A nanobody against a Microbacteriaceae DNA-binding protein, substitution by substitution

Target, a DNA-binding protein from Microbacteriaceae (possibly one domain of it): MTTAILDAVQVSPFLTEAQAASRLGVVPKTLRNWRSARTGPPALRLGRSVRYHIEGLDGWALEQTAA

Starting nanobody (VHH): QVQLVESGGGLVQAGDSLRLSCAASGRTSRIVAMAWFRQAPGKEREFVAAIIWRLGITYYADSVRGRFTISKDNAKNTVNLRMNSLKSEDTAIYYCAALRYFDEDDPGSTSADDYWGQGTQVTVSS

This is the structural model for those sequences.
Amino acid sequence: MTTAILDAVQVSPFLTEAQAASRLGVVPKTLRNWRSARTGPPALRLGRSVRYHIEGLDGWALEQTAA
Amino acid sequence: QVQLVESGGGLVQAGDSLRLSCAASGRTSRIVAMAWFRQAPGKEREFVAAIIWRLGITYYADSVRGRFTISKDNAKNTVNLRMNSLKSEDTAIYYCAALRYFDEDDPGSTSADDYWGQGTQVTVSS
Repeated sequence: MTTAILDAVQVSPFLTEAQAASRLGVVPKTLRNWRSARTGPPALRLGRSVRYHIEGLDGWALEQTAA
Repeated sequence: QVQLVESGGGLVQAGDSLRLSCAASGRTSRIVAMAWFRQAPGKEREFVAAIIWRLGITYYADSVRGRFTISKDNAKNTVNLRMNSLKSEDTAIYYCAALRYFDEDDPGSTSADDYWGQGTQVTVSS
């Protein structure tokens, strides 16, 4: 069950923490700090795995430039 | 920028069933999970159920597992909570929430950036 869930997340438009960091031009630690502070792009944690859906990530990024 | 409207609350008898609905509108692409929380008089708000928006995976508080079912209707951007075998301890204001962060090991964790409905009262009489 857990493996099947992680496989589905990995083959969909969900990005790993490293992939999301690369897409935003930050290091993964920045994403971890934002999650700890309950801020930053929308994120899903399933066990030890953290995933970011591309639409949520990009939508959040656009909001950061709209000010 | 997400608006949530709950409906379906009311007064019922112990053992009855009730269905709550939560309609989401606005910028919903950044919602990670939809959840129901409840708050009884004099108590802290508590987690009831959640559904991961894009995956459909569901989570329940131990006190409602087996009695409540959370589901979503993608065509209408709505989340439903079917509550069966209601007990007096289920009496509370039920709040729909749209979560931008969800941790399956801490489903009751919330933040200031989450969106909330105004709540709907559920009263279960003996």

The site centres on the target's A43 to L46 strand, flanked by the R38 to P42 loop, a helix running through E55, W60 and E63, and loop residues F14 and H53. The nanobody's CDR3 pairs with the strand, CDR1 reaches the helix, and CDR2 meets F14 and H53. Numbering is sequential along each chain rather than by an antibody scheme.

All structures and binding effects here are computed, not measured. Each variant is compared with the baseline, the best design up to that point, and substitutions are always in the nanobody.

D113E lengthens a CDR3 aspartate that only grazes the target's R38. It is predicted to be harmless, with no gain either. The glutamate contacts and hydrogen bonds to the target's T39, but this apparently adds little, and D113 stays.

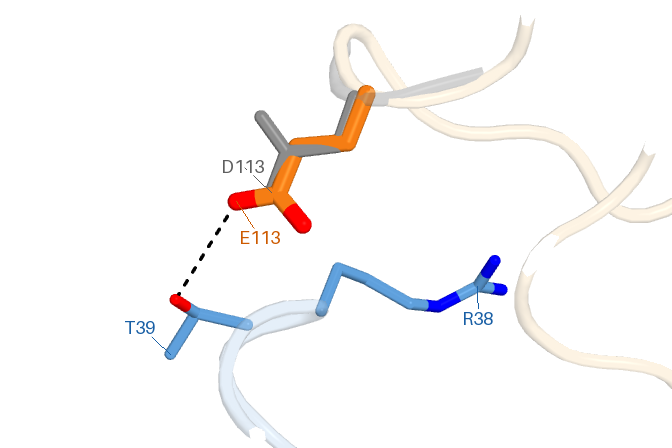
D113E near the target's R38 and T39, with the old side chain gray, the new one orange and target residues blue. Only one of the repeated predictions is pictured each time, with dashes for its possible hydrogen bonds; the text goes by what most predictions agree on, which may be fewer bonds.

R54S shortens a CDR2 arginine that lies against the target's F14 and H53, hydrogen bonds to H53 and forms a salt bridge with E55. The result is a predicted loss. Serine hardly reaches F14 or H53 and makes neither polar interaction, which probably outweighs a new salt bridge from the nanobody's R27 to the target's E63.

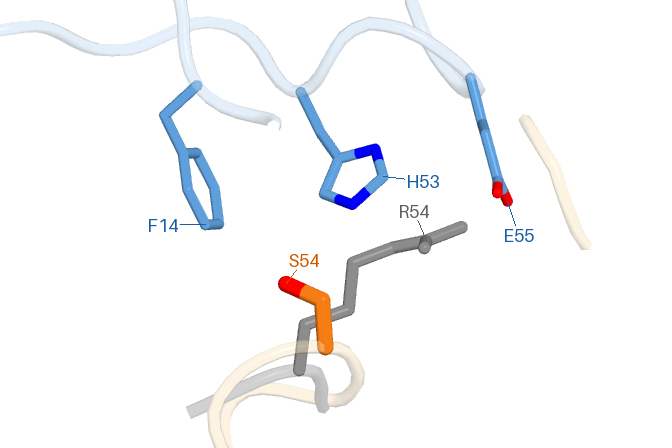
R54S with the target's F14, H53 and E55.

R100K changes a CDR3 residue that has a backbone hydrogen bond to the target's A43 and a salt bridge to E63. The modelled interface is about as good as before, and R100 stays. Lysine keeps the backbone bond, while the salt bridge goes, as does the contact between the nanobody's Y101 and the target's R35. Both seem dispensable.

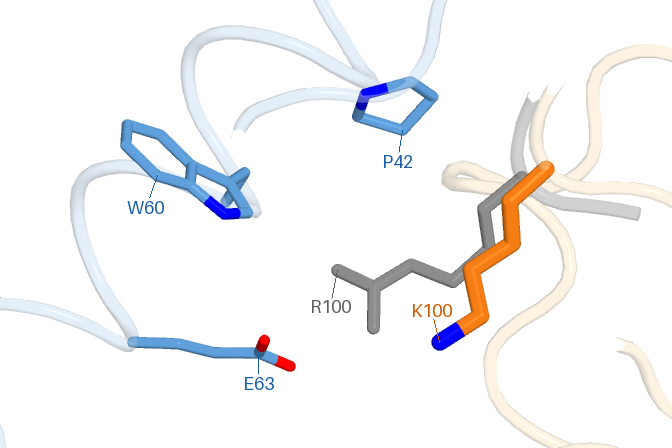
R100K with the target's P42, W60 and E63.

Y101F removes the hydroxyl from a CDR3 tyrosine resting on the target's R35, R38 and A43. This is expected to enhance affinity, and it becomes the baseline. The ring leaves R35 and lies along R38, T39, P41, P42 and A43, while the nanobody's R27 gains a salt bridge to the target's E63. Without a hydroxyl to satisfy, the ring can plausibly settle closer to the nonpolar prolines.

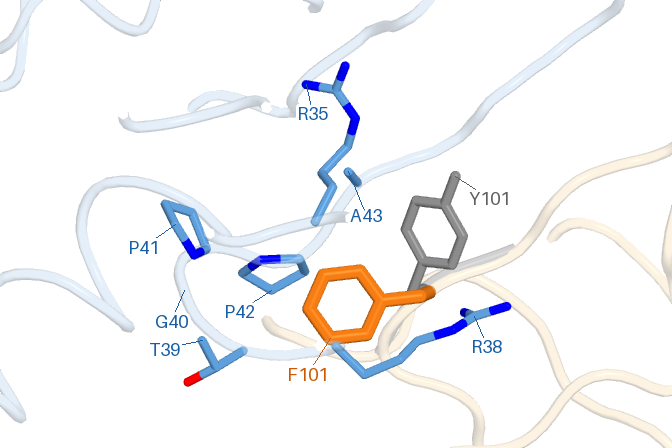
Y101F with the target's R35 and R38 to A43.

S111E puts an acid in place of a CDR3 serine that sits against the target's R38. It is predicted to be harmful. No salt bridge forms, the glutamate only brushes R38, and the nanobody's F101 loses its own contact with that arginine. The larger side chain may disturb the local fit despite its complementary charge.

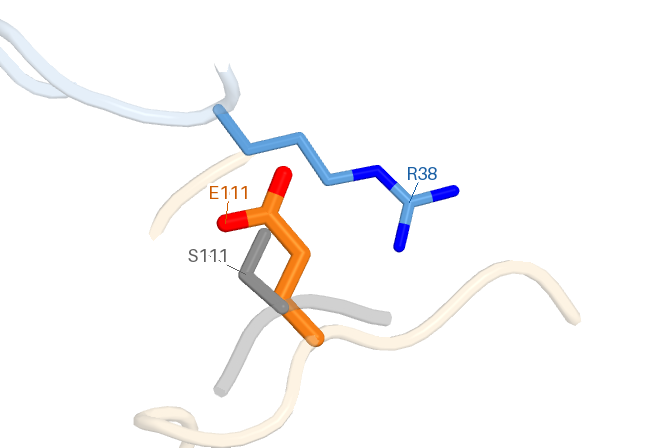
S111E beside the target's R38.

I57L moves the branch point of a CDR2 side chain that is only just in contact with the target's I5 and L46. Predicted affinity is essentially unchanged, so I57 stays. Leucine grazes L46 alone, suggesting that this position is peripheral.

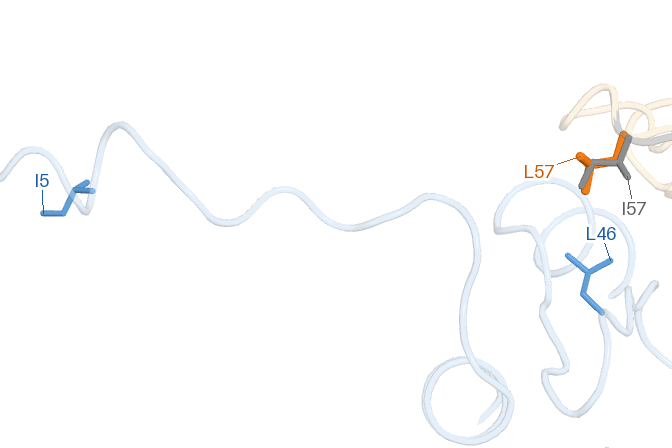
I57L with the target's I5 and L46.

V32A trims a CDR1 valine nestled against the target's P42, A43 and L44. The modelled interface deteriorates. Alanine scarcely reaches those residues, and its neighbours rearrange: the nanobody's R30 loses the target's P42 and W60, F101 trades R38 for R35 and R45, and R27 leans on E63. Valine probably fills a space that alanine leaves partly empty.

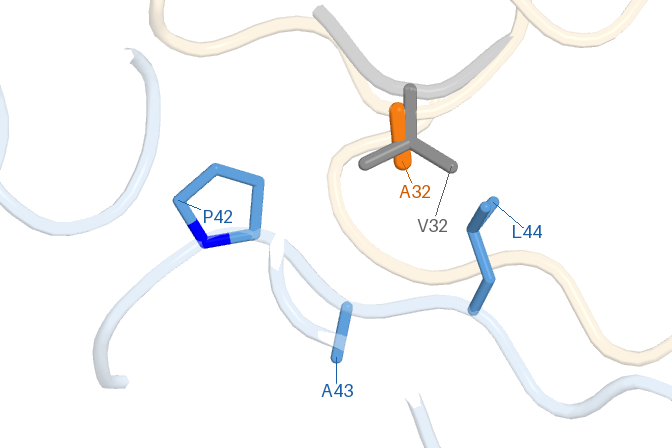
V32A with the target's P42, A43 and L44.

V32W places tryptophan at the same spot on the target's P42, A43 and L44. The predicted loss is large, and no reliable binding pose emerges, so there are no contacts to interpret. Together with the alanine result, this suggests a space of about valine's size.

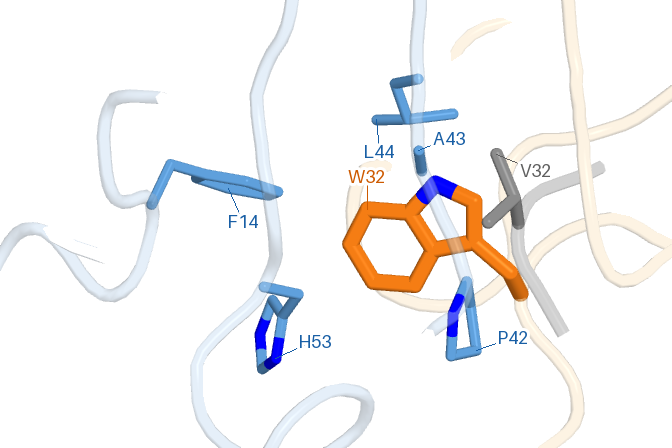
V32W with the target's F14, P42 to L44 and H53.

R54P puts proline in place of the arginine that engages the target's F14, H53 and E55. This is expected to reduce affinity sharply. Only the F14 contact survives, and the nanobody's R30 comes off the target's P42 and W60. Proline gives up the same polar interactions as serine, and its constrained backbone may also distort CDR2.

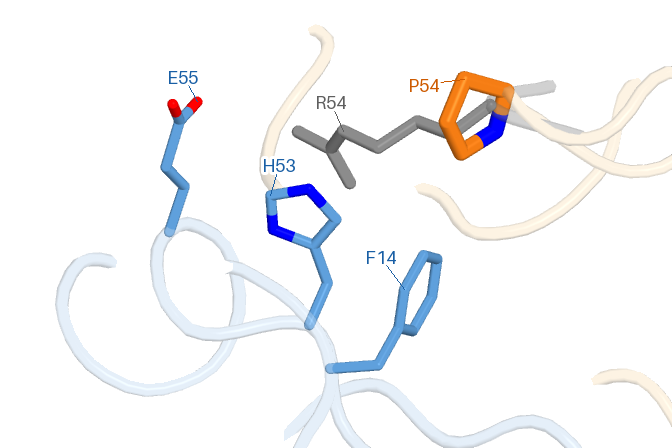
R54P with the target's F14, H53 and E55.

E104Y replaces a CDR3 glutamate that pairs backbone to backbone with the target's R45, rests on L46 and hydrogen bonds to the G47 backbone. It is predicted to be very harmful. The variant cannot be placed on the target with confidence, so the cause is uncertain, though a bulky ring may be unable to reproduce the bond to G47.

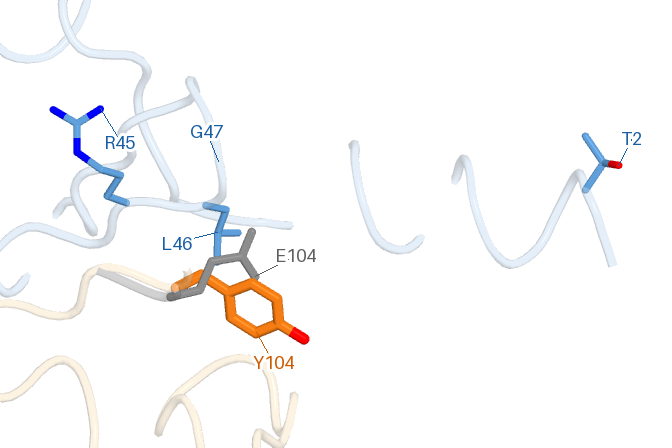
E104Y with the target's T2, R45, L46 and G47.

R30L replaces a CDR1 arginine that, in the current baseline, contacts the target's P42, G56, W60 and E63 and forms a salt bridge with E63. The modelled interface improves, and the baseline becomes Y101F+R30L. Leucine sits on P42, G59 and W60 without the salt bridge. A proline, a glycine and a tryptophan make a largely nonpolar surface, which likely suits a compact hydrophobic side chain better than a long charged one.

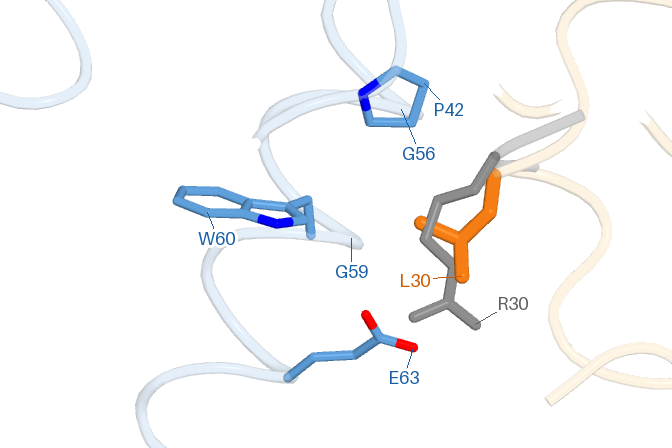
R30L with the target's P42, G56, G59, W60 and E63.

I57L is tried on this baseline, where the isoleucine rests against the target's I5. It is predicted to be harmless but no help, and is left out. Leucine gives up I5 for a faint touch on L46, again suggesting that little depends on this contact.

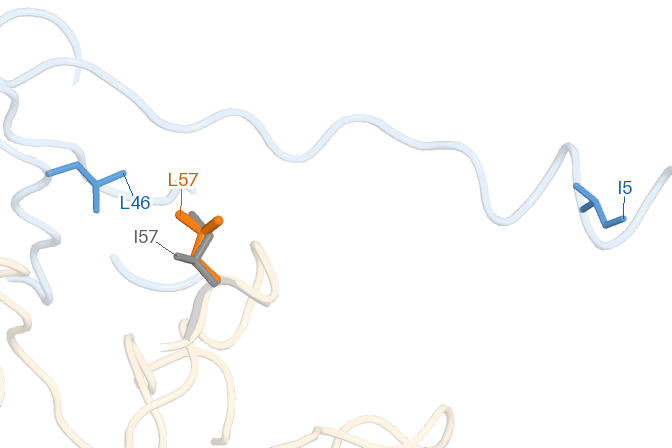
I57L in the Y101F+R30L background, with the target's I5 and L46.

F102H changes the CDR3 residue whose backbone hydrogen bonds to the target's A43 and R45 and which contacts L44. A large predicted loss follows, with no dependable pose. Histidine has the same backbone groups, so the side chain is the likely cause: a smaller, polar ring may fail to supply the hydrophobic packing that holds the strand pairing in place.

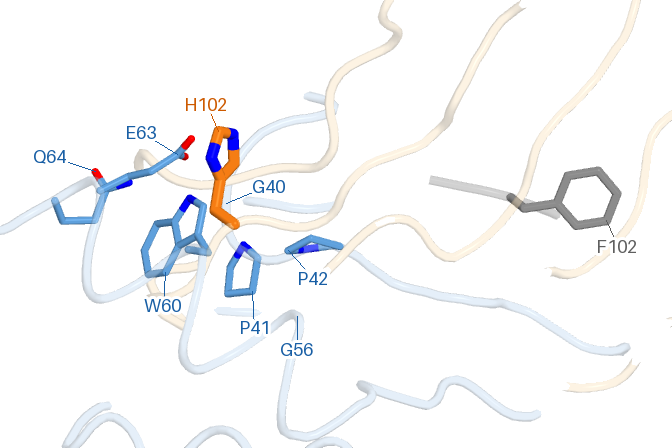
F102H laid onto the baseline's pose, with the target's G40 to P42, G56, W60, E63 and Q64.

R54S is tried on the current baseline, where arginine still engages the target's F14, H53 and E55. It is expected to reduce affinity here too. Serine now sits against F14 but makes neither the H53 hydrogen bond nor the E55 salt bridge. Every variant at this position lacks those interactions, which points to them as the arginine's main contribution.

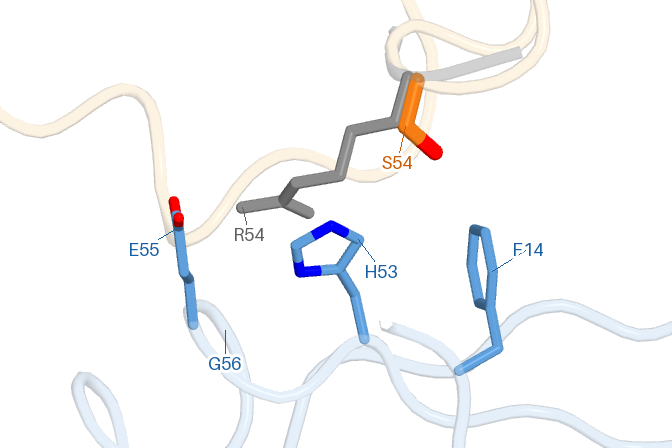
R54S in the Y101F+R30L background, with the target's F14, H53, E55 and G56.

E104R reverses the charge of the glutamate bound along the target's R45, L46 and G47. The outcome is a predicted loss. Arginine keeps the R45 backbone pairing and the L46 contact but not the bond to G47. New hydrogen bonds from the nanobody's R27 and S111 to the target backbone, at G59 and R38 respectively, do not compensate. A carboxylate can accept a hydrogen bond from a backbone NH whereas arginine's side chain is a donor, which may be the difference.

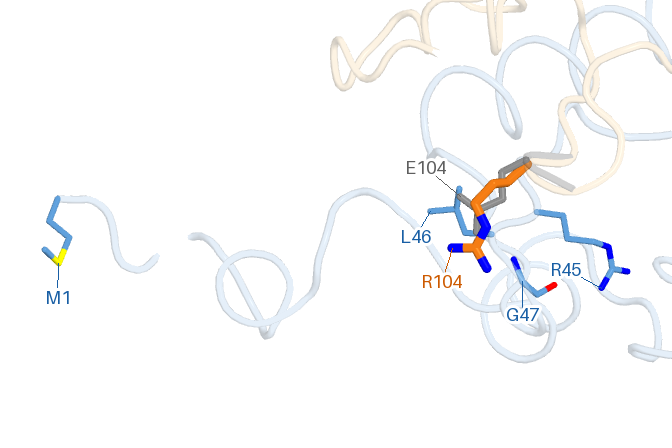
E104R with the target's M1, R45, L46 and G47.

Y115R replaces a CDR3 tyrosine in marginal contact with the target's E63. It is predicted to be helpful and joins the baseline. The arginine makes no lasting contact with the target, although the nanobody's R27 gains a hydrogen bond to the G59 backbone. That bond also appears with E104R, so the contacts do not really explain the gain. Longer-range attraction to E63 is one possibility.

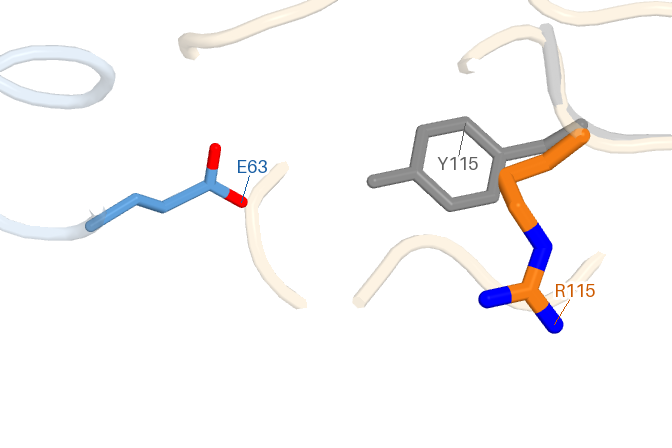
Y115R near the target's E63.

E104L puts a nonpolar side chain in place of the glutamate on the target's R45, L46 and G47. The modelled interface deteriorates badly. Leucine keeps the R45 pairing and contacts both L44 and L46, but the G47 bond is gone, and the nanobody's R54 slips off the target's F14. Extra hydrophobic contact apparently cannot replace that hydrogen bond.

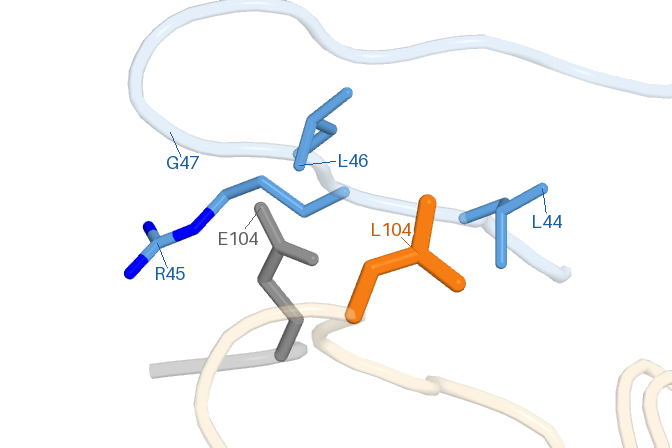
E104L with the target's L44 to G47.

The best design is R30L+Y101F+Y115R, a large predicted gain over the start, with a confidently modelled interface.

Final nanobody: QVQLVESGGGLVQAGDSLRLSCAASGRTSLIVAMAWFRQAPGKEREFVAAIIWRLGITYYADSVRGRFTISKDNAKNTVNLRMNSLKSEDTAIYYCAALRFFDEDDPGSTSADDRWGQGTQVTVSS

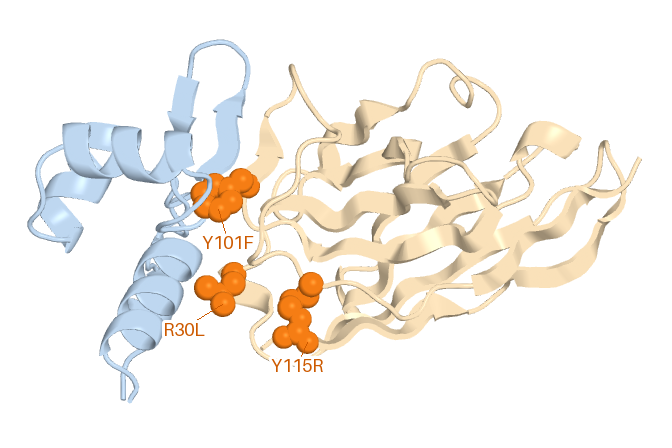
The final complex, with the target pale blue, the nanobody pale orange and the side chains that differ from the start as orange spheres.

For this target, the predictions favor a CDR3 that pairs with the backbone of A43 and R45, with phenylalanine at nanobody position 102 against the target's L44 and glutamate at 104 to bond with the G47 backbone. Around that core they favor well-fitted nonpolar side chains: phenylalanine at 101 along the target's R38 to A43 stretch, valine at 32 on P42 to L44, and leucine at 30 on G59 and W60. Arginine is preferred at 54, where it reaches the target's H53 and E55, and also at 115 for less clear reasons. Conservative substitutions at 57, 100 and 113 make little predicted difference, and the salt bridges to the target's E63 from 30 and 100 each look expendable.

The predictions disfavor alanine or tryptophan at nanobody position 32, serine or proline at 54, histidine at 102, tyrosine, arginine or leucine at 104, and glutamate at 111, even with the target's R38 right beside it.